Scientist: The target is the E9imm peptide: MVDAAGVGRSEAVVLVQRIMDADYAAGSEADGWLDTLEGTLGCPSGYLSDLIFWPADGELSADEVVEKALAYRPVAL
The starting nanobody, numbered sequentially along its chain: QVQLVESGGGLVQAGGSLRLSCAASGFTGNINLMAWYRQAPGKEREWVAAIPFVTNEAKYADSVKGRFTISRDNAKNTVYLQMNSLKPEDTAVYYCYVKSRGEYWGQGTQVTVSA

Colleague: All the structures and binding changes here are computed predictions, not laboratory measurements.

Scientist: What does p.Leu33Gln + p.Pro52Asn do?

Colleague: It is expected to help, and it becomes the template, the design that further edits build on. In CDR1, Leu33 rests against the target's Phe53 and Trp54, whereas Gln33 hydrogen bonds to that phenylalanine's backbone. In CDR2, Asn52 keeps proline's contact with target Phe53. The new hydrogen bond may explain the gain, but the edits come together, so neither can take the credit.

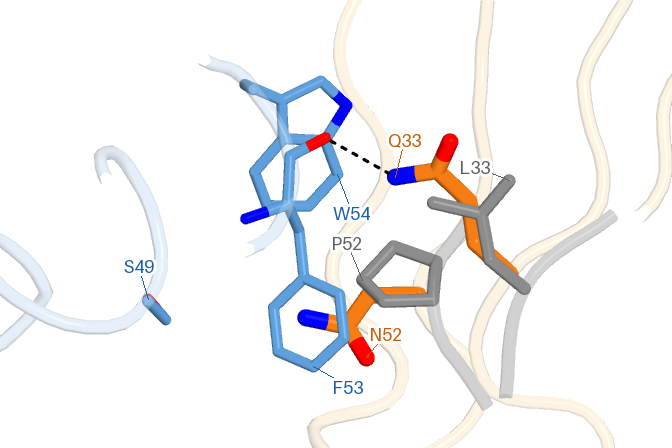
The p.Leu33Gln + p.Pro52Asn edits near target Ser49, Phe53 and Trp54, with old side chains gray, new ones orange and target residues blue. In every panel, a dashed line is a polar contact in that particular model; the text goes by what most predictions agree on, which may be fewer bonds.

Scientist: And p.Asn30Leu + p.Asn32Val, both in CDR1?

Colleague: That is expected to hurt badly, so the template stays. Asn30 hydrogen bonds to the backbone of target Ala22 and Tyr24. Asn32 bonds to the backbone of target Ile19 and Met20, and also to Tyr24. Leucine and valine side chains cannot make such bonds, which may be why no reliable binding arrangement emerges.

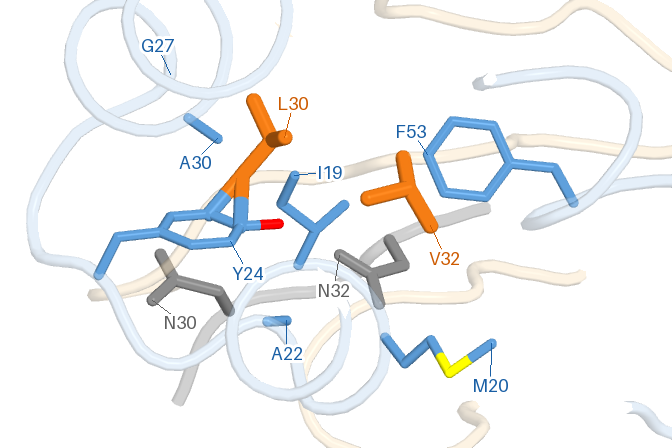
The p.Asn30Leu + p.Asn32Val edits beside target Ile19, Met20, Ala22 and Tyr24.

Scientist: How about p.Ile31Val + p.Asn52Arg?

Colleague: This pair is also expected to hurt a great deal and is dropped. Ile31 only grazes target Tyr24, while Asn52 lies against target Phe53. The variant has no dependable placement. Putting a long, charged arginine beside that ring seems more disruptive than trimming isoleucine, though that is an inference.

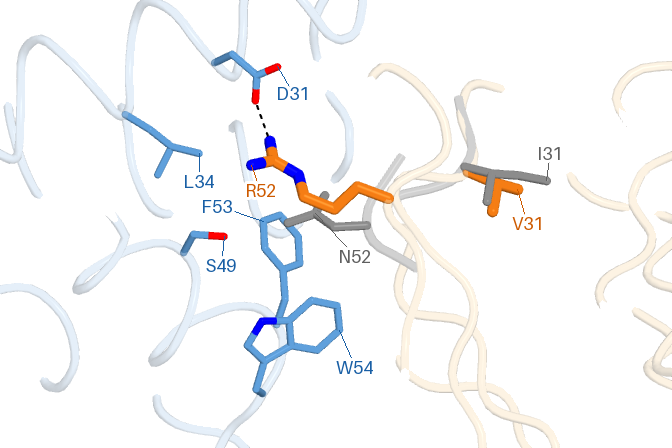
The p.Ile31Val + p.Asn52Arg edits, with target Asp31, Leu34, Ser49, Phe53 and Trp54.

Scientist: What happens with two aromatics, p.Gln33Tyr + p.Ala50Phe?

Colleague: They are expected to make little difference, and the template is unchanged. Tyr33 gives up glutamine's backbone hydrogen bond and leans on target Phe53 instead. In CDR2, Ala50 touches target Trp54, while Phe50 reaches both target rings. Extra nonpolar contact may roughly repay the lost bond.

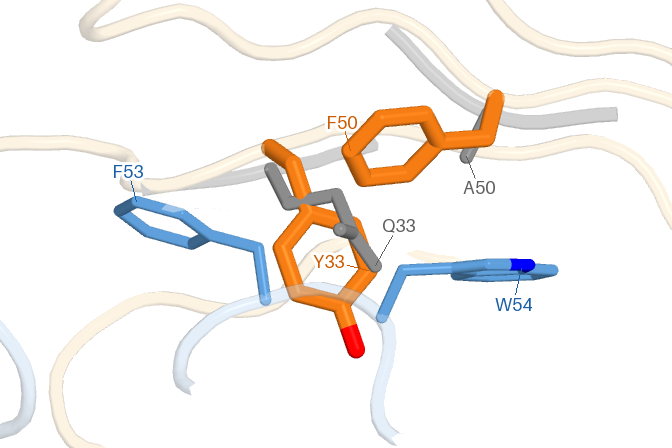
The p.Gln33Tyr + p.Ala50Phe edits next to target Phe53 and Trp54.

Scientist: What about p.Lys59Arg + p.Ser100Val?

Colleague: This step is expected to help greatly, and both edits enter the template. Like lysine, Arg59 in CDR2 forms a salt bridge with target Asp50 and lies against target Trp54. Its flat guanidinium group may suit that pairing of acid and ring better. In CDR3, Ser100 skims target Met20 and Ala22, whereas Val100 settles against Asp21. The binder's Lys99 also gains contact with target Glu59, so there are several possible contributors.

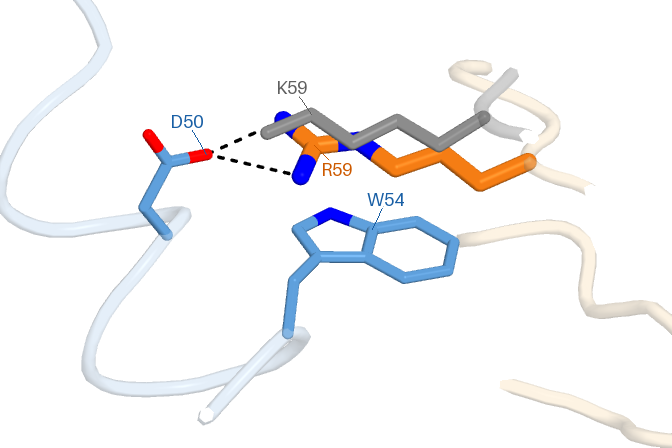
The p.Lys59Arg edit beside target Asp50 and Trp54.

Scientist: Suppose two positions revert, with p.Asn52Pro + p.Arg59Lys?

Colleague: A large loss: the reversal is expected to hurt and is not kept. It replaces Asn52 against target Phe53 and Arg59 against target Asp50 and Trp54, and the complex can no longer be placed with confidence. Both residues make contacts in the starting design, so their effect seems to depend on the surrounding sequence.

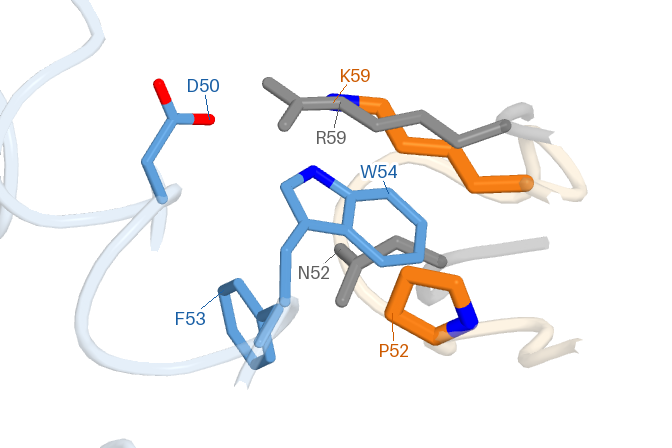
The p.Asn52Pro + p.Arg59Lys edits near target Asp50, Phe53 and Trp54.

Scientist: And p.Arg59Lys + p.Arg101Lys, which preserves both charges?

Colleague: It is expected to hurt severely, and the template keeps both arginines. Lys59 retains the salt bridge to target Asp50 and the contact with Trp54. In CDR3, Arg101 hydrogen bonds to the backbone of target Asp21, while Lys101 merely rests against that residue. The lost bond or the different shape at 59 could be responsible, and this step cannot separate them.

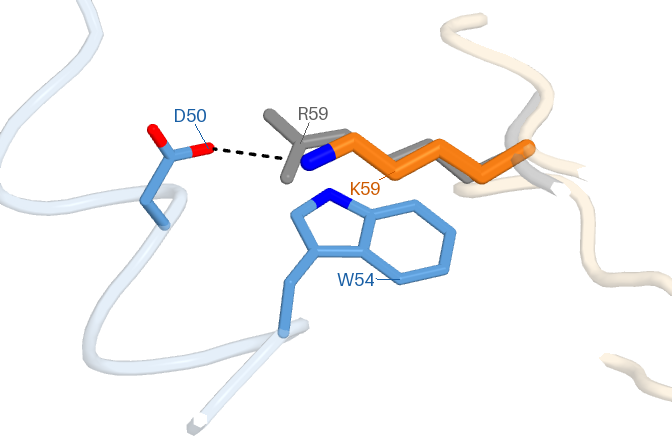
The p.Arg59Lys edit, with target Asp50 and Trp54.

Scientist: What comes of p.Asn30Met + p.Ala50Trp?

Colleague: Those edits are expected to hurt heavily and are set aside. No trustworthy complex emerges. Methionine cannot reproduce Asn30's hydrogen bonds to the backbone of target Ala22 and Tyr24. Tryptophan might also crowd target Trp54, although phenylalanine is accommodated at binder position 50 when paired with Tyr33.

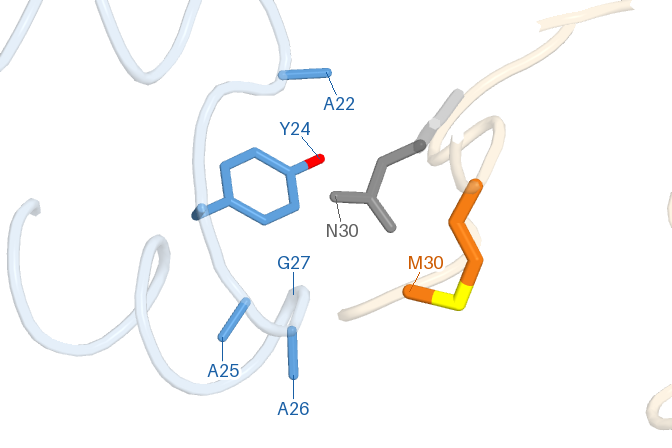
The p.Asn30Met edit near target Ala22, Tyr24 and Ala25, with the variant superimposed on the template's pose.

Scientist: How does p.Gly29Thr + p.Arg101Lys fare?

Colleague: It is expected to help, and the template takes both edits. Gly29 in CDR1 has no consistent target contact, while Thr29 brushes target Asp21 and Ala22 and may stiffen the loop. Lys101 again trades arginine's backbone hydrogen bond for simple contact with target Asp21. Since Lys101 is tolerated here, its earlier pairing probably suffers from losing Arg59, unless Thr29 is masking a cost.

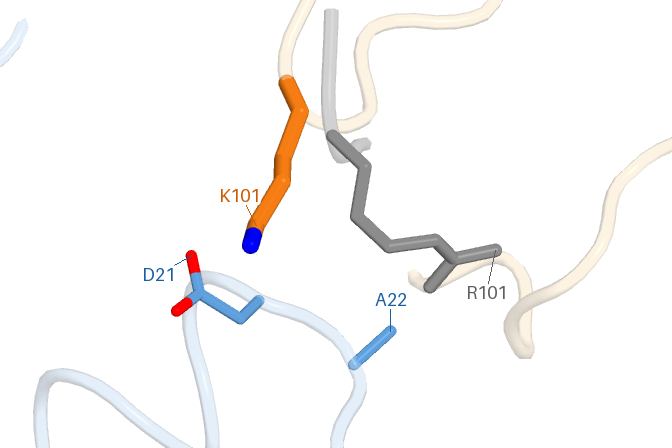
The p.Arg101Lys edit beside target Asp21 and Ala22.

Scientist: What about p.Phe53Gly + p.Lys101Phe?

Colleague: Expect that to hurt considerably, so neither edit stays. Binder position 53, in CDR2, hardly reaches target Gly27 as either residue. Phe101 only grazes target Asp21 and removes a positive charge beside that acid. The binder also loses Lys99's packing against target Glu59 and a contact that Gln33 makes with target Trp54 in this template. Glycine may loosen CDR2, spreading the effect beyond the edited sites.

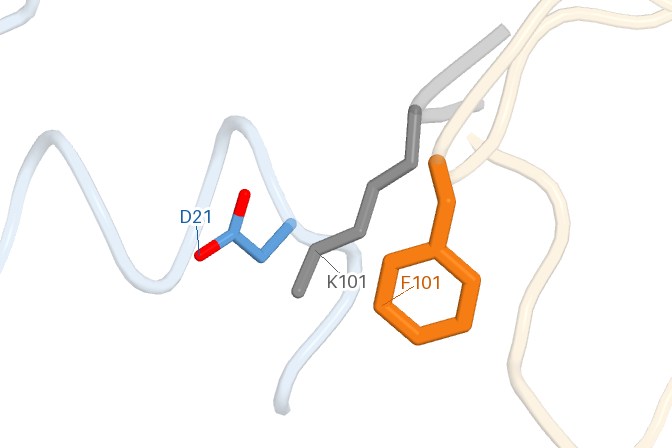
The p.Lys101Phe edit next to target Asp21.

Scientist: And p.Arg59Phe + p.Lys99Arg?

Colleague: This step is expected to hurt sharply, leaving the template as it is. The prediction gives no convincing bound position. Phenylalanine could lie against target Trp54, but cannot replace Arg59's salt bridge to target Asp50. Arg99 keeps the charge that Lys99 uses in a salt bridge with target Glu59, so position 59 is the likelier cause, though the change in shape at 99 could matter too.

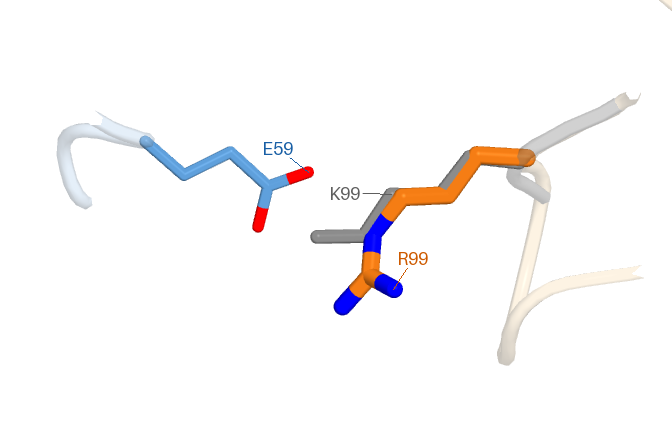
The p.Lys99Arg edit near target Glu59, with the variant overlaid on the template's pose.

Scientist: What if CDR1 takes two charges, p.Thr29Glu + p.Asn32Lys?

Colleague: They are expected to hurt a lot and are discarded. Glu29 loses threonine's light touch on target Asp21 and Ala22. Lys32 still bonds to the backbone of target Met20 and contacts Met20 and Ala22, but loses asparagine's bonds to Ile19 and Tyr24 and its contact with target Phe53. Binder Lys99 also stops packing against target Glu59. A short amide, able to both donate and accept hydrogen bonds, appears to fit better at 32.

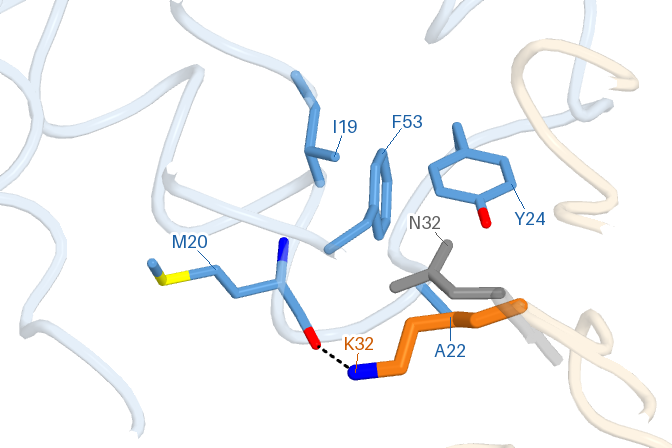
The p.Asn32Lys edit among target Ile19, Met20, Ala22, Tyr24 and Phe53.

Scientist: How about p.Gln33Leu + p.Arg59Lys?

Colleague: Restoring those starting residues is expected to hurt substantially, so Gln33 and Arg59 remain. Leu33 keeps contact with target Trp54 but lacks the hydrogen bond to the backbone of target Phe53. Lys59 has the same partners as arginine. Meanwhile, binder Lys99 no longer packs against target Glu59, and binder Glu103 sits near that acid, where they may repel. Each return to Lys59 comes with a large predicted loss, which points toward arginine, though contacts alone don't explain the preference.

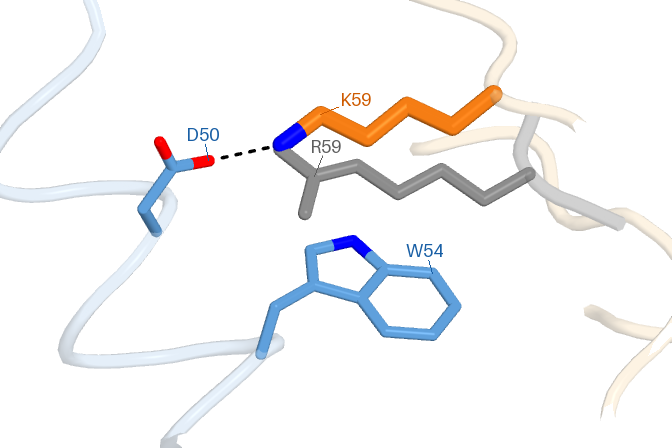
The p.Arg59Lys edit alongside target Asp50 and Trp54.

Scientist: What does p.Asn32Phe + p.Lys101Tyr do?

Colleague: The pair is expected to hurt badly and is not carried forward. It yields no credible arrangement. Phenylalanine cannot supply Asn32's hydrogen bonds to target Ile19, Met20 and Tyr24, and may be too bulky there. Tyrosine also removes the positive charge beside target Asp21, so either edit could contribute.

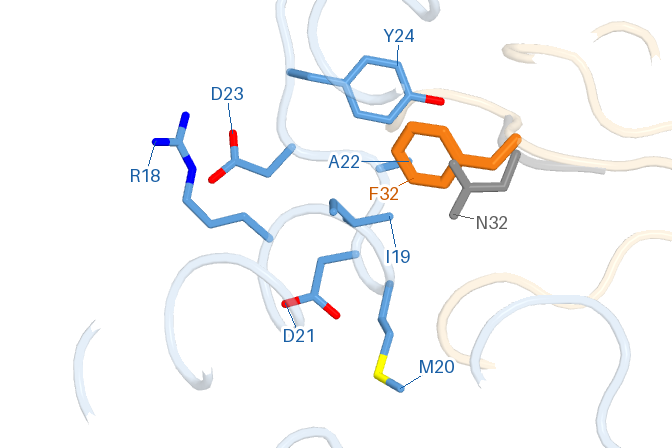
The p.Asn32Phe edit beside the target stretch from Arg18 to Tyr24, with the variant placed in the template's pose.

Scientist: And p.Asn52Tyr + p.Arg59Val in CDR2?

Colleague: That is expected to hurt greatly, and the template stands. Where the variant would sit is uncertain. Valine has neither the charge nor the reach to pair with target Asp50 as Arg59 does, and tyrosine may overfill the space Asn52 occupies beside target Phe53.

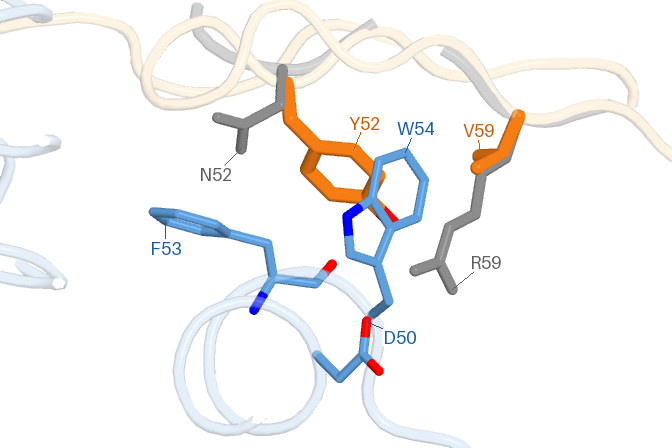
The p.Asn52Tyr + p.Arg59Val edits near target Asp50, Phe53 and Trp54, with the variant mapped onto the template's pose.

Scientist: What about p.Asn30Asp + p.Asn52Asp?

Colleague: These are expected to hurt severely too, and neither is adopted. No reliable complex is predicted. Aspartate is about asparagine's size, but lacks the amide hydrogens that Asn30 may donate to the backbone of target Ala22 and Tyr24. Asp52 would put a charge against target Phe53, and both edits add negative charge facing an already acidic target.

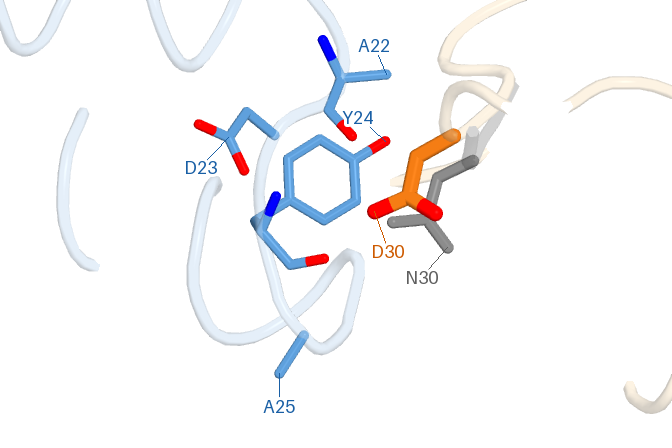
The p.Asn30Asp edit near target Ala22, Asp23, Tyr24 and Ala25, with the variant superimposed on the template's pose.

Scientist: Which design comes out best overall?

Colleague: The one carrying p.Gly29Thr + p.Leu33Gln + p.Pro52Asn + p.Lys59Arg + p.Ser100Val + p.Arg101Lys. Its interface is confidently modelled, and it is predicted to bind far better than the starting nanobody.
Its sequence: QVQLVESGGGLVQAGGSLRLSCAASGFTTNINQMAWYRQAPGKEREWVAAINFVTNEARYADSVKGRFTISRDNAKNTVYLQMNSLKPEDTAVYYCYVKVKGEYWGQGTQVTVSA

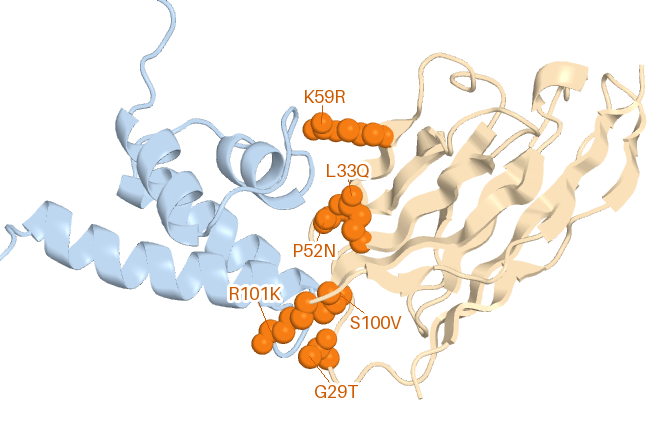
The whole final complex, with the target pale blue, the binder pale orange and side chains that differ from the start as orange spheres.

Scientist: So what does this target want from a binder?

Colleague: The predictions favor small amides that hydrogen bond to its exposed backbone: binder Asn30 and Asn32 along target Ile19 to Tyr24, and Gln33 at target Phe53, although Tyr33 paired with Phe50 does about as well. They favor compact residues against the target's aromatic rings, with binder Ala50 on Trp54, Asn52 on Phe53, and Val54 on Tyr24 and Phe53. Positive side chains suit its acids: binder Arg59 at target Asp50 and Trp54, Lys99 at target Glu59, and Lys101 at target Asp21. Binder Glu57 hydrogen bonds to target Trp54, though it sits near the like charge of Asp50.

The predictions argue against replacing binder Asn30, Asn32 or Arg59, even with similar residues, against bulk or charge at 52, and against aromatics at 101. Because the edits all come in pairs, the case is strongest where a position recurs with different partners, as 30, 32 and 59 do.